Notes on a two-helix minibinder for a Paenibacillus sigma factor

The target was an RNA polymerase sigma factor from Paenibacillus, one of the proteins that direct the polymerase to promoters; the chain used may be a single domain of it. The site is a chemical patchwork. Greasy and aromatic target residues (Phe20, Trp106, Leu109, Phe110, Leu153, Met156, Leu160) lie among basic ones (Lys12, Arg16, Arg124, Arg157) and a few acids (Glu29, Asp128). A binder has to cover the first group with nonpolar side chains while placing charge correctly against the others.

Target sequence: MTERELFNTYNKEIYRTCYFLLQNAQDAEDACHDVFVTVFQRDFRKVVYLKAWLMRITTNHCLNLLKKSRKKREKQLQIWHLYEEARTSAKALETIVEEKSTAADWQKLFKELPDKLLVVITLRYVNDLTTTEIANVLHIPVGTVKSRLHKALKIMRNKLQEEDFYYLKGENPIEAYGR

The starting binder met this surface with two helices. Leu31, Leu38, Leu55, Ile58, Ile59 and Ile62 supplied nonpolar contacts, while Glu42, Glu48, Arg60 and Arg74 made salt bridges. It served as the first reference.

Starting binder: ELEEEIEELEEEIEEIVKKYAKKKAKLSEKLRKLISKLVKKENKDEDEEEVEELLEAIIREIVEMKMLKAELIRQIKDIKEQIEELRELVEEKR

Here is the predicted structure of the unmutated complex.
């Protein structure tokens, strides 16, 4: 398998994983590129379980970025204001699409999950891995994967019952979406 | 000419956004129905297994919506890069 064949085979899936974890298209593109730089610096042709190895590299990288983003966010409220003003033209379309597509606030279900729970949800529902495969990717016991999935589902179930969705019960989603 | 190519790419972006909007509206309606079912079952204290199946269906629809959006953004970025390259060529011919 050549580097080009590897990229063509996995680029879409790795990007989707990064997008779901990072919740930002530019960050996902950057993370996807970083993953392939890492992969091409290693002897991926000798890897026995290639997909699991790629997902491990991808999830580890995205988790590190999420940790850095949280620290920068606490420091950089002032700097964030300056970045938004300087970069509006490049980011405007993504922002417009996001605003029109989030009338029902479904995106909140995943943003407030602890990172460890978000990773297992991503591997289960974005990458369609079994609990055993997730355990292999993350190098944790299968029982831990199952308990994290159960906890994540419970948190999301409770969020679907909360005030934000109660408010939406009284609104027609089509009417709110058309605004 | 190069300016015609730019215009065609801009029209392609509009078509992709329209296609996305149609798919998103269909998925949003499906999602609304699933959530309504989940809320009704929670209020009646019905079968936990059926509630879990509804929750997983809801999660899969939201994932599909997010992946559709991810694909849209990536397609538009690629087309915008092509437009930028063409605009640089127009600038060089001036």

Every structure here, and every gain, loss or tie, was calculated; nothing was measured at the bench.

The first candidate carried lysine in place of Glu56 and lysine in place of Arg74 in the binder: predicted to weaken binding to the target by a wide margin. The reference stayed. Glu56 had hydrogen-bonded to target Tyr125. Arg74 had hydrogen-bonded to target Asn11, packed against Tyr15 and Glu29, and formed a salt bridge with Glu29. Neither new lysine could be placed with confidence, so the contacts do not explain the loss. Lysine keeps arginine's positive charge, which suggests that charge alone may not be enough at 74, but the edits came together.

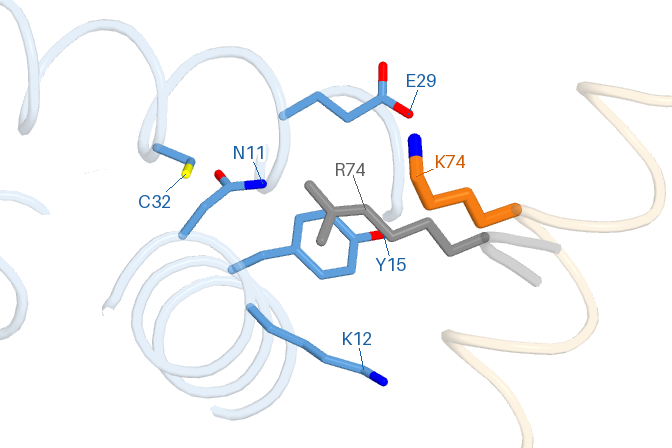
Lysine in place of Arg74 in the binder (old side chain gray, new one orange), with target residues Asn11, Tyr15 and Glu29 in blue. Throughout, dashed lines are the polar contacts of just the one model drawn; the text goes by what most predictions agree on, which may be fewer bonds.

Next came valine in place of Glu42 with histidine in place of Arg74. Predicted binding call: weakened relative to the reference, which was kept. Glu42 had paired with target Arg157 and hydrogen-bonded to Gln161; Val42 only packed against those two. His74 kept little more than a marginal contact with target Glu29, although binder Lys77 picked up a salt bridge to that acid. Lost polar pairing probably contributed, at one position or both.

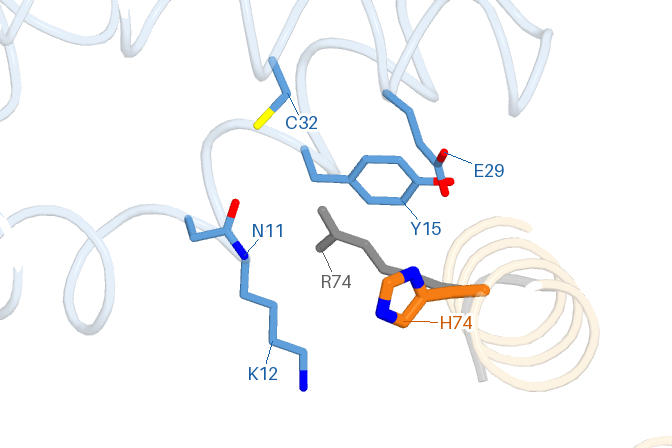
Histidine in place of Arg74 in the binder, near target residues Asn11, Tyr15 and Glu29.

Glycine in place of Ala21 and methionine in place of Glu48, scored against the target: a predicted loss in affinity, and no change of reference. Residue 21 had no steady target contact before or after. Glu48 had formed a salt bridge with target Arg157, which uncharged Met48 could not replace; it grazed the arginine at most. Binder Glu42 lost its own salt bridge to Arg157 too. The loss of negative charge beside Arg157 is a likely factor, though glycine may also have loosened helix 1.

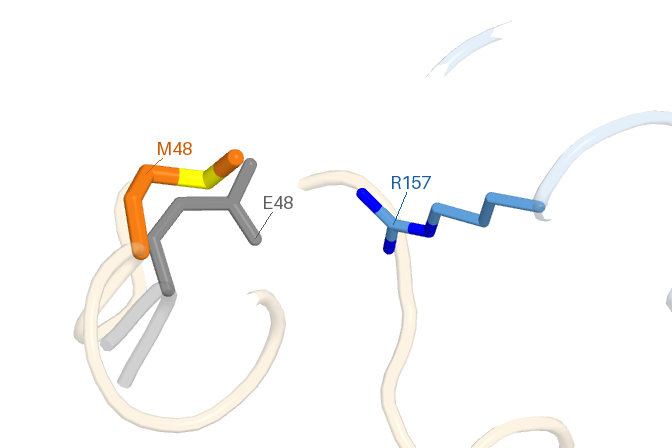
Methionine in place of Glu48 in the binder, beside target Arg157.

Lysine in place of Glu29 and lysine in place of Met67 in the binder: predicted to leave binding about as it was, so neither edit was carried forward. Binder residue 29 touched nothing steadily in either form. Met67 had packed on target Arg16 and Phe20; Lys67 stayed against Arg16, with like charges close, and reached Val126. New packing may have offset that repulsion.

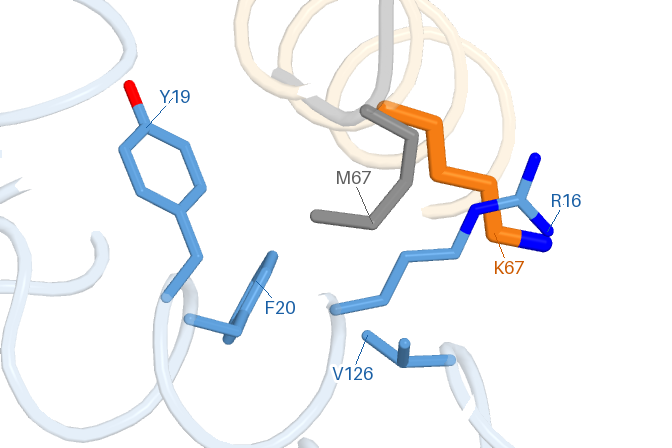
Lysine in place of Met67 in the binder, with target residues Arg16, Phe20 and Val126.

The next candidate had threonine in place of Val39 and lysine in place of Leu55. Predicted binding call: far weaker than the reference, which stood. Leu55 had packed on target Leu153 and Arg157; Lys55 instead brought a positive charge close to Arg157. Val39 gave up its packing on Lys169 for a faint contact with Gln161. Glu48's salt bridge to Arg157 was lost as well. Charge repulsion at 55 is a plausible main cause, but the pair was not separated.

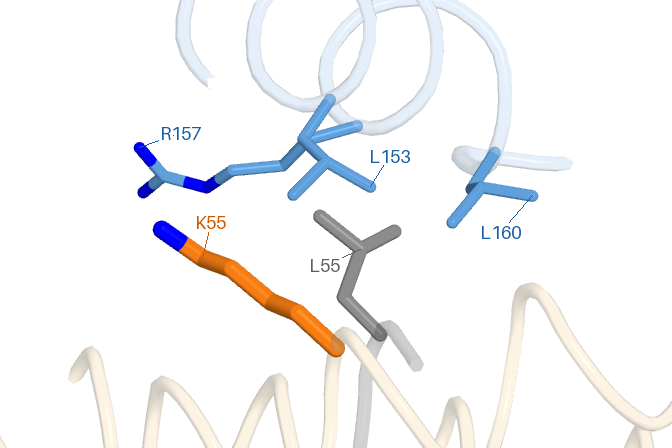
Lysine in place of Leu55 in the binder, near target residues Leu153, Arg157 and Leu160.

Tyrosine in place of Ile62 and isoleucine in place of Leu72, scored against the target: a predicted loss in affinity, with the reference unchanged. Tyr62 still packed on target Trp106 and Phe110, added Phe20, and hydrogen-bonded to the backbone of Gln107. Residue 72 had no steady contact either way. Elsewhere, Glu42 lost its polar contacts with Arg157 and Gln161, and Lys66 its packing on Phe110. The bulkier ring may have cost more than its new contacts returned.

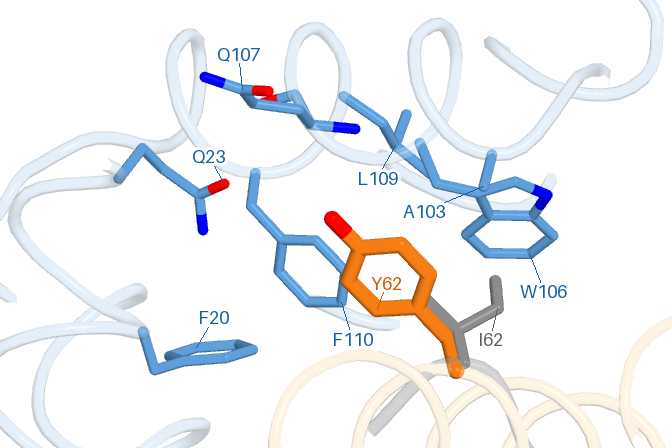
Tyrosine in place of Ile62 in the binder, among target residues Phe20, Trp106, Gln107 and Phe110.

Asparagine in place of Glu71 and asparagine in place of Ile76 in the binder: predicted to leave binding much the same. The reference was retained. Glu71 had packed on target Lys12, while Asn71 made only weak contact with Lys12 and Arg16. Residue 76 had no steady contact in either form. The modest contact at 71 may have had little to lose.

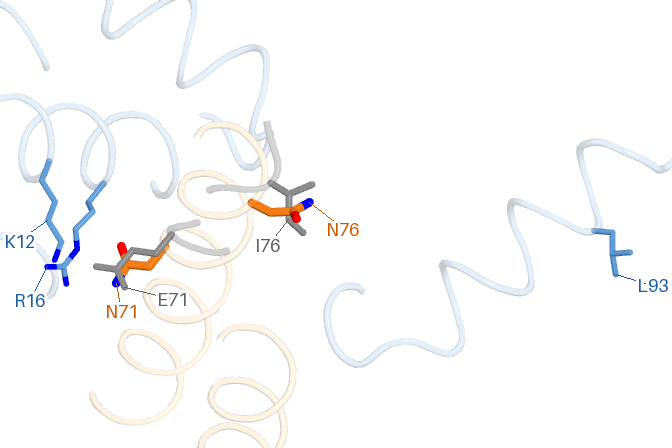
Asparagine in place of Glu71 and of Ile76 in the binder, with target residues Lys12, Arg16 and Leu93.

Then isoleucine in place of Glu48 was combined with glutamate in place of Arg74. Predicted binding call: far weaker than the reference, which remained in place. Glu74 put a negative charge close to target Glu29, where Arg74 had made a salt bridge, and Ile48 lost contact with Arg157. Lys77 again paired with Glu29, evidently without making up the difference. Repulsion at 74 probably mattered, alongside the charge lost at 48.

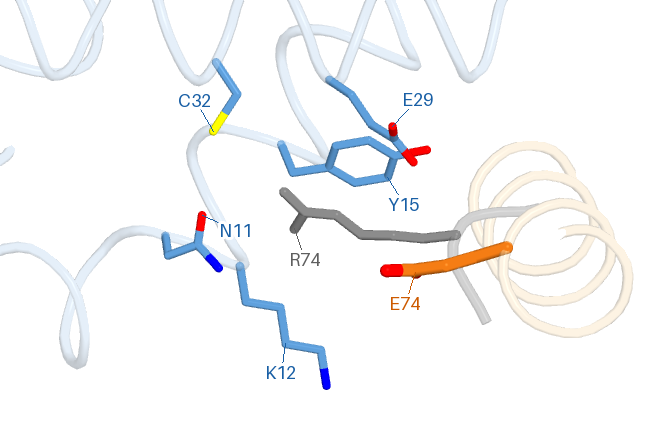
Glutamate in place of Arg74 in the binder, near target residues Asn11, Tyr15 and Glu29.

Valine in place of Ile35 and histidine in place of Met67, scored against the target: a predicted gain in affinity. Both edits were carried forward into a new reference. Val35 packed on target Trp106 where Ile35 had packed on Leu160. His67 kept Arg16 but dropped Phe20. Nearby, Lys69 packed on Tyr19, and the backbone of Ala70 hydrogen-bonded to Tyr15. A better fit of the smaller valine against Trp106 is possible, but credit cannot be divided between the edits.

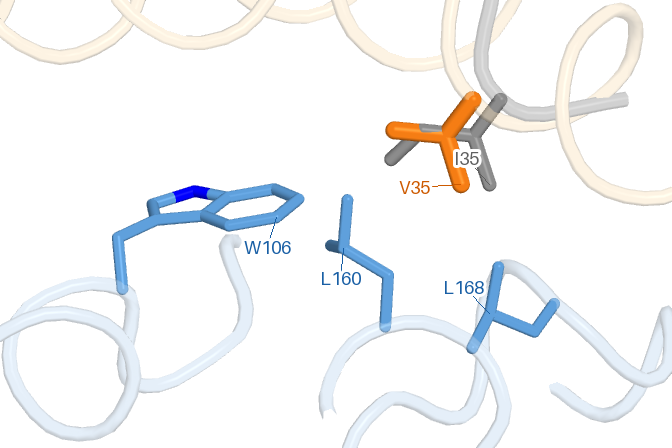
Valine in place of Ile35 in the binder, with target residues Trp106, Leu160 and Leu168.

On that background, isoleucine in place of Val17 and phenylalanine in place of Ile73 in the binder: predicted to leave binding about level with the reference, which was kept. Ile17 gained packing on target Leu93. Phe73 held Tyr19 and Ala25 and spread onto Glu94, Val97 and Glu98. The contacts do not show why this extra packing brought no predicted benefit.

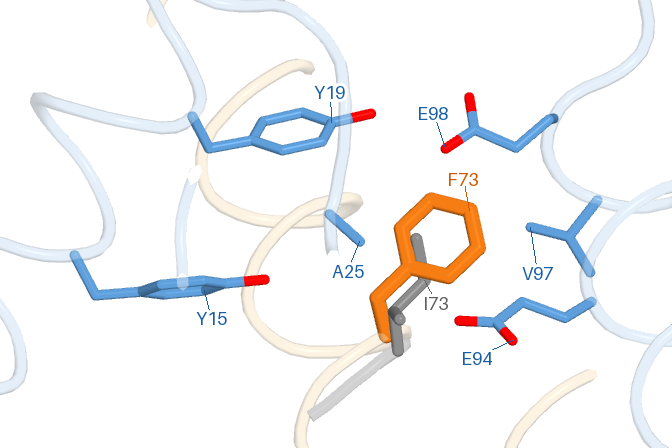
Phenylalanine in place of Ile73 in the binder, with target residues Tyr19, Ala25, Glu94, Val97 and Glu98.

Isoleucine in place of Val17 returned, now with aspartate in place of Ser28. Predicted binding call: about unchanged relative to the reference, which stayed. Ile17 again packed on target Leu93, and Asp28 only skimmed Trp106. Binder Lys69 lost a salt bridge with Glu98, which may have offset the small gain in packing.

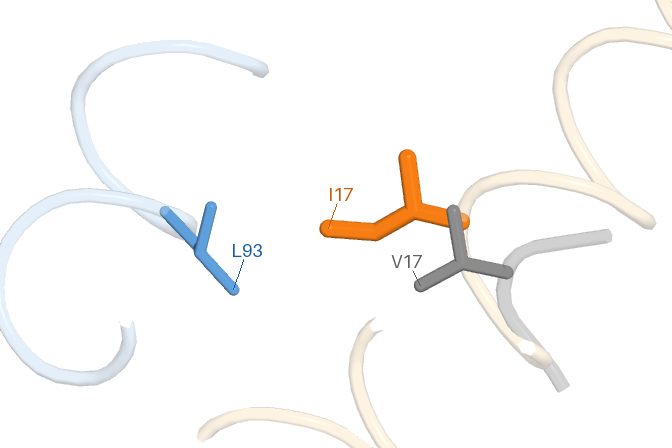
Isoleucine in place of Val17 in the binder, beside target Leu93.

Glycine in place of Leu55 and glutamine in place of Glu56, scored against the target: a large predicted loss in affinity, and the reference held. Leu55 had packed on target Leu153 and Arg157, whereas Gly55, with no side chain, kept only a trace of Leu153. Gln56 still packed on Tyr125 but lost the hydrogen bond Glu56 had made there. The missing nonpolar bulk at 55 likely hurt, though the share due to 56 is unknown.

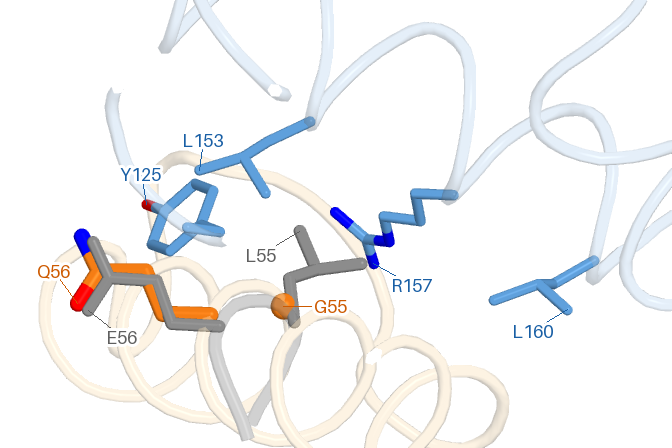
Glycine in place of Leu55 and glutamine in place of Glu56 in the binder, near target residues Tyr125, Leu153 and Arg157.

Leucine in place of Val39 and valine in place of Ile62 in the binder: predicted to leave binding nearly as it was, so the reference did not change. Leu39 gained packing on target Gln161, and Val62 kept Trp106 and Phe110. Both swaps preserved nonpolar character, which fits a small effect.

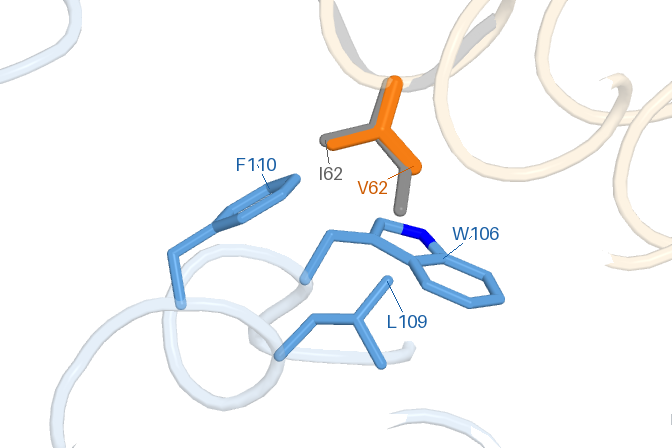
Valine in place of Ile62 in the binder, with target residues Trp106, Leu109 and Phe110.

Another candidate paired aspartate in place of Ser28 with methionine in place of Arg32. Predicted binding call: roughly unchanged relative to the reference, which was retained. Met32 packed on target Trp106, where Arg32 had made no steady contact; Asp28 made none. Lys69 lost its packing and salt bridge with Glu98, a possible counterweight.

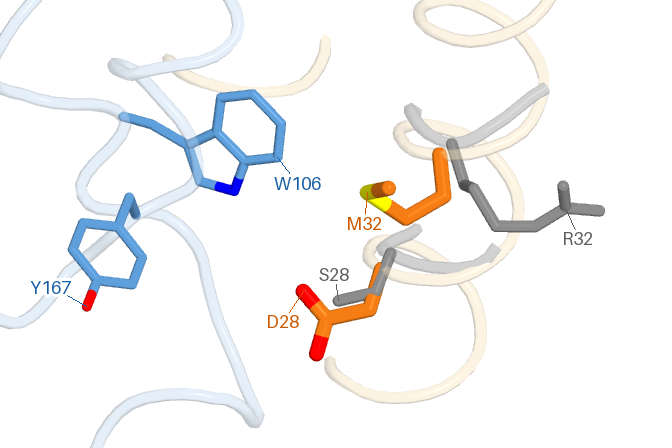
Methionine in place of Arg32 and aspartate in place of Ser28 in the binder, with target residues Trp106 and Tyr167.

Methionine in place of Arg32 and serine in place of Lys66, scored against the target: a predicted gain in affinity. Both edits were carried forward into the reference. Met32 made no steady contact this time. Lys66 had packed on target Phe20 and Gln23 and hydrogen-bonded to Gln23; Ser66 only brushed them. Contacts were lost overall, so they do not explain the gain. Relief from burying a lysine near Phe20 is one possibility.

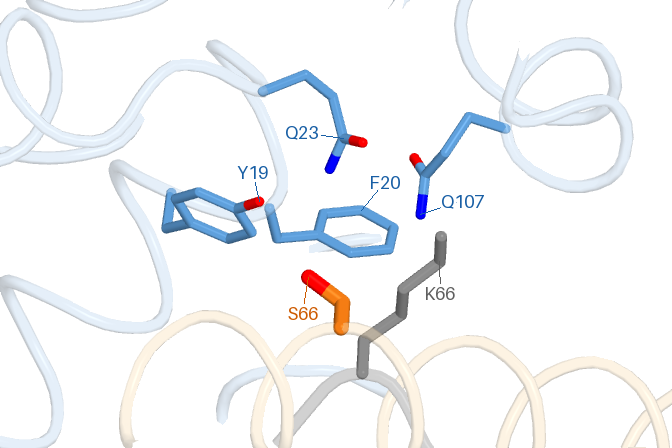
Serine in place of Lys66 in the binder, among target residues Tyr19, Phe20, Gln23 and Gln107.

That candidate was the overall best, predicted to bind far more strongly than the starting design. It carried Met32, Val35, Ser66 and His67.

Final binder: ELEEEIEELEEEIEEIVKKYAKKKAKLSEKLMKLVSKLVKKENKDEDEEEVEELLEAIIREIVEMSHLKAELIRQIKDIKEQIEELRELVEEKR

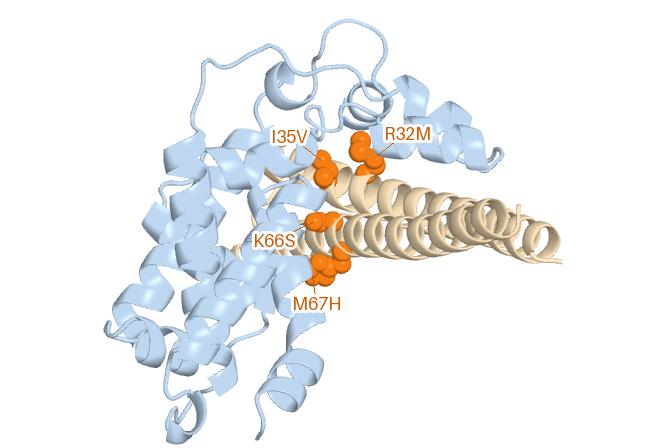
The whole final complex, target in pale blue and binder in pale orange, with the side chains that differ from the start as orange spheres.

Taken together, the predictions favor a binder with a nonpolar core along both helices. Leu31, Val35 and Ile62 cover target Trp106, Ile59 and Ile62 reach Phe110, and Leu38 and Ile58 pack on Leu160. At 62, valine was tolerated, while tyrosine came with a loss. Position 55 appears to need a nonpolar side chain with real bulk, since lysine and glycine each accompanied a large predicted drop, though never alone.

Charge has to match its neighbor. Arg74 faces target Glu29 and Asn11, and lysine, histidine and glutamate there all came with losses, so arginine is the safest choice. Glu56 is best kept beside Tyr125. Acids at 42 and 48 can answer Arg157; replacing them went with losses, always beside another edit. Arg60 pairs with Asp128 in the model but was never varied.

Other positions look more forgiving. Asparagine at 71 was neutral in its pairing, even though Glu71 pairs with Lys12 and Arg16 in the final model. Position 67 accepted lysine and did well with histidine, and 66 did well with serine, each gain shared with a second edit. The main things to avoid are an acid facing Glu29, a lysine at 55 beside Arg157, and the assumption that more contacts mean stronger predicted binding.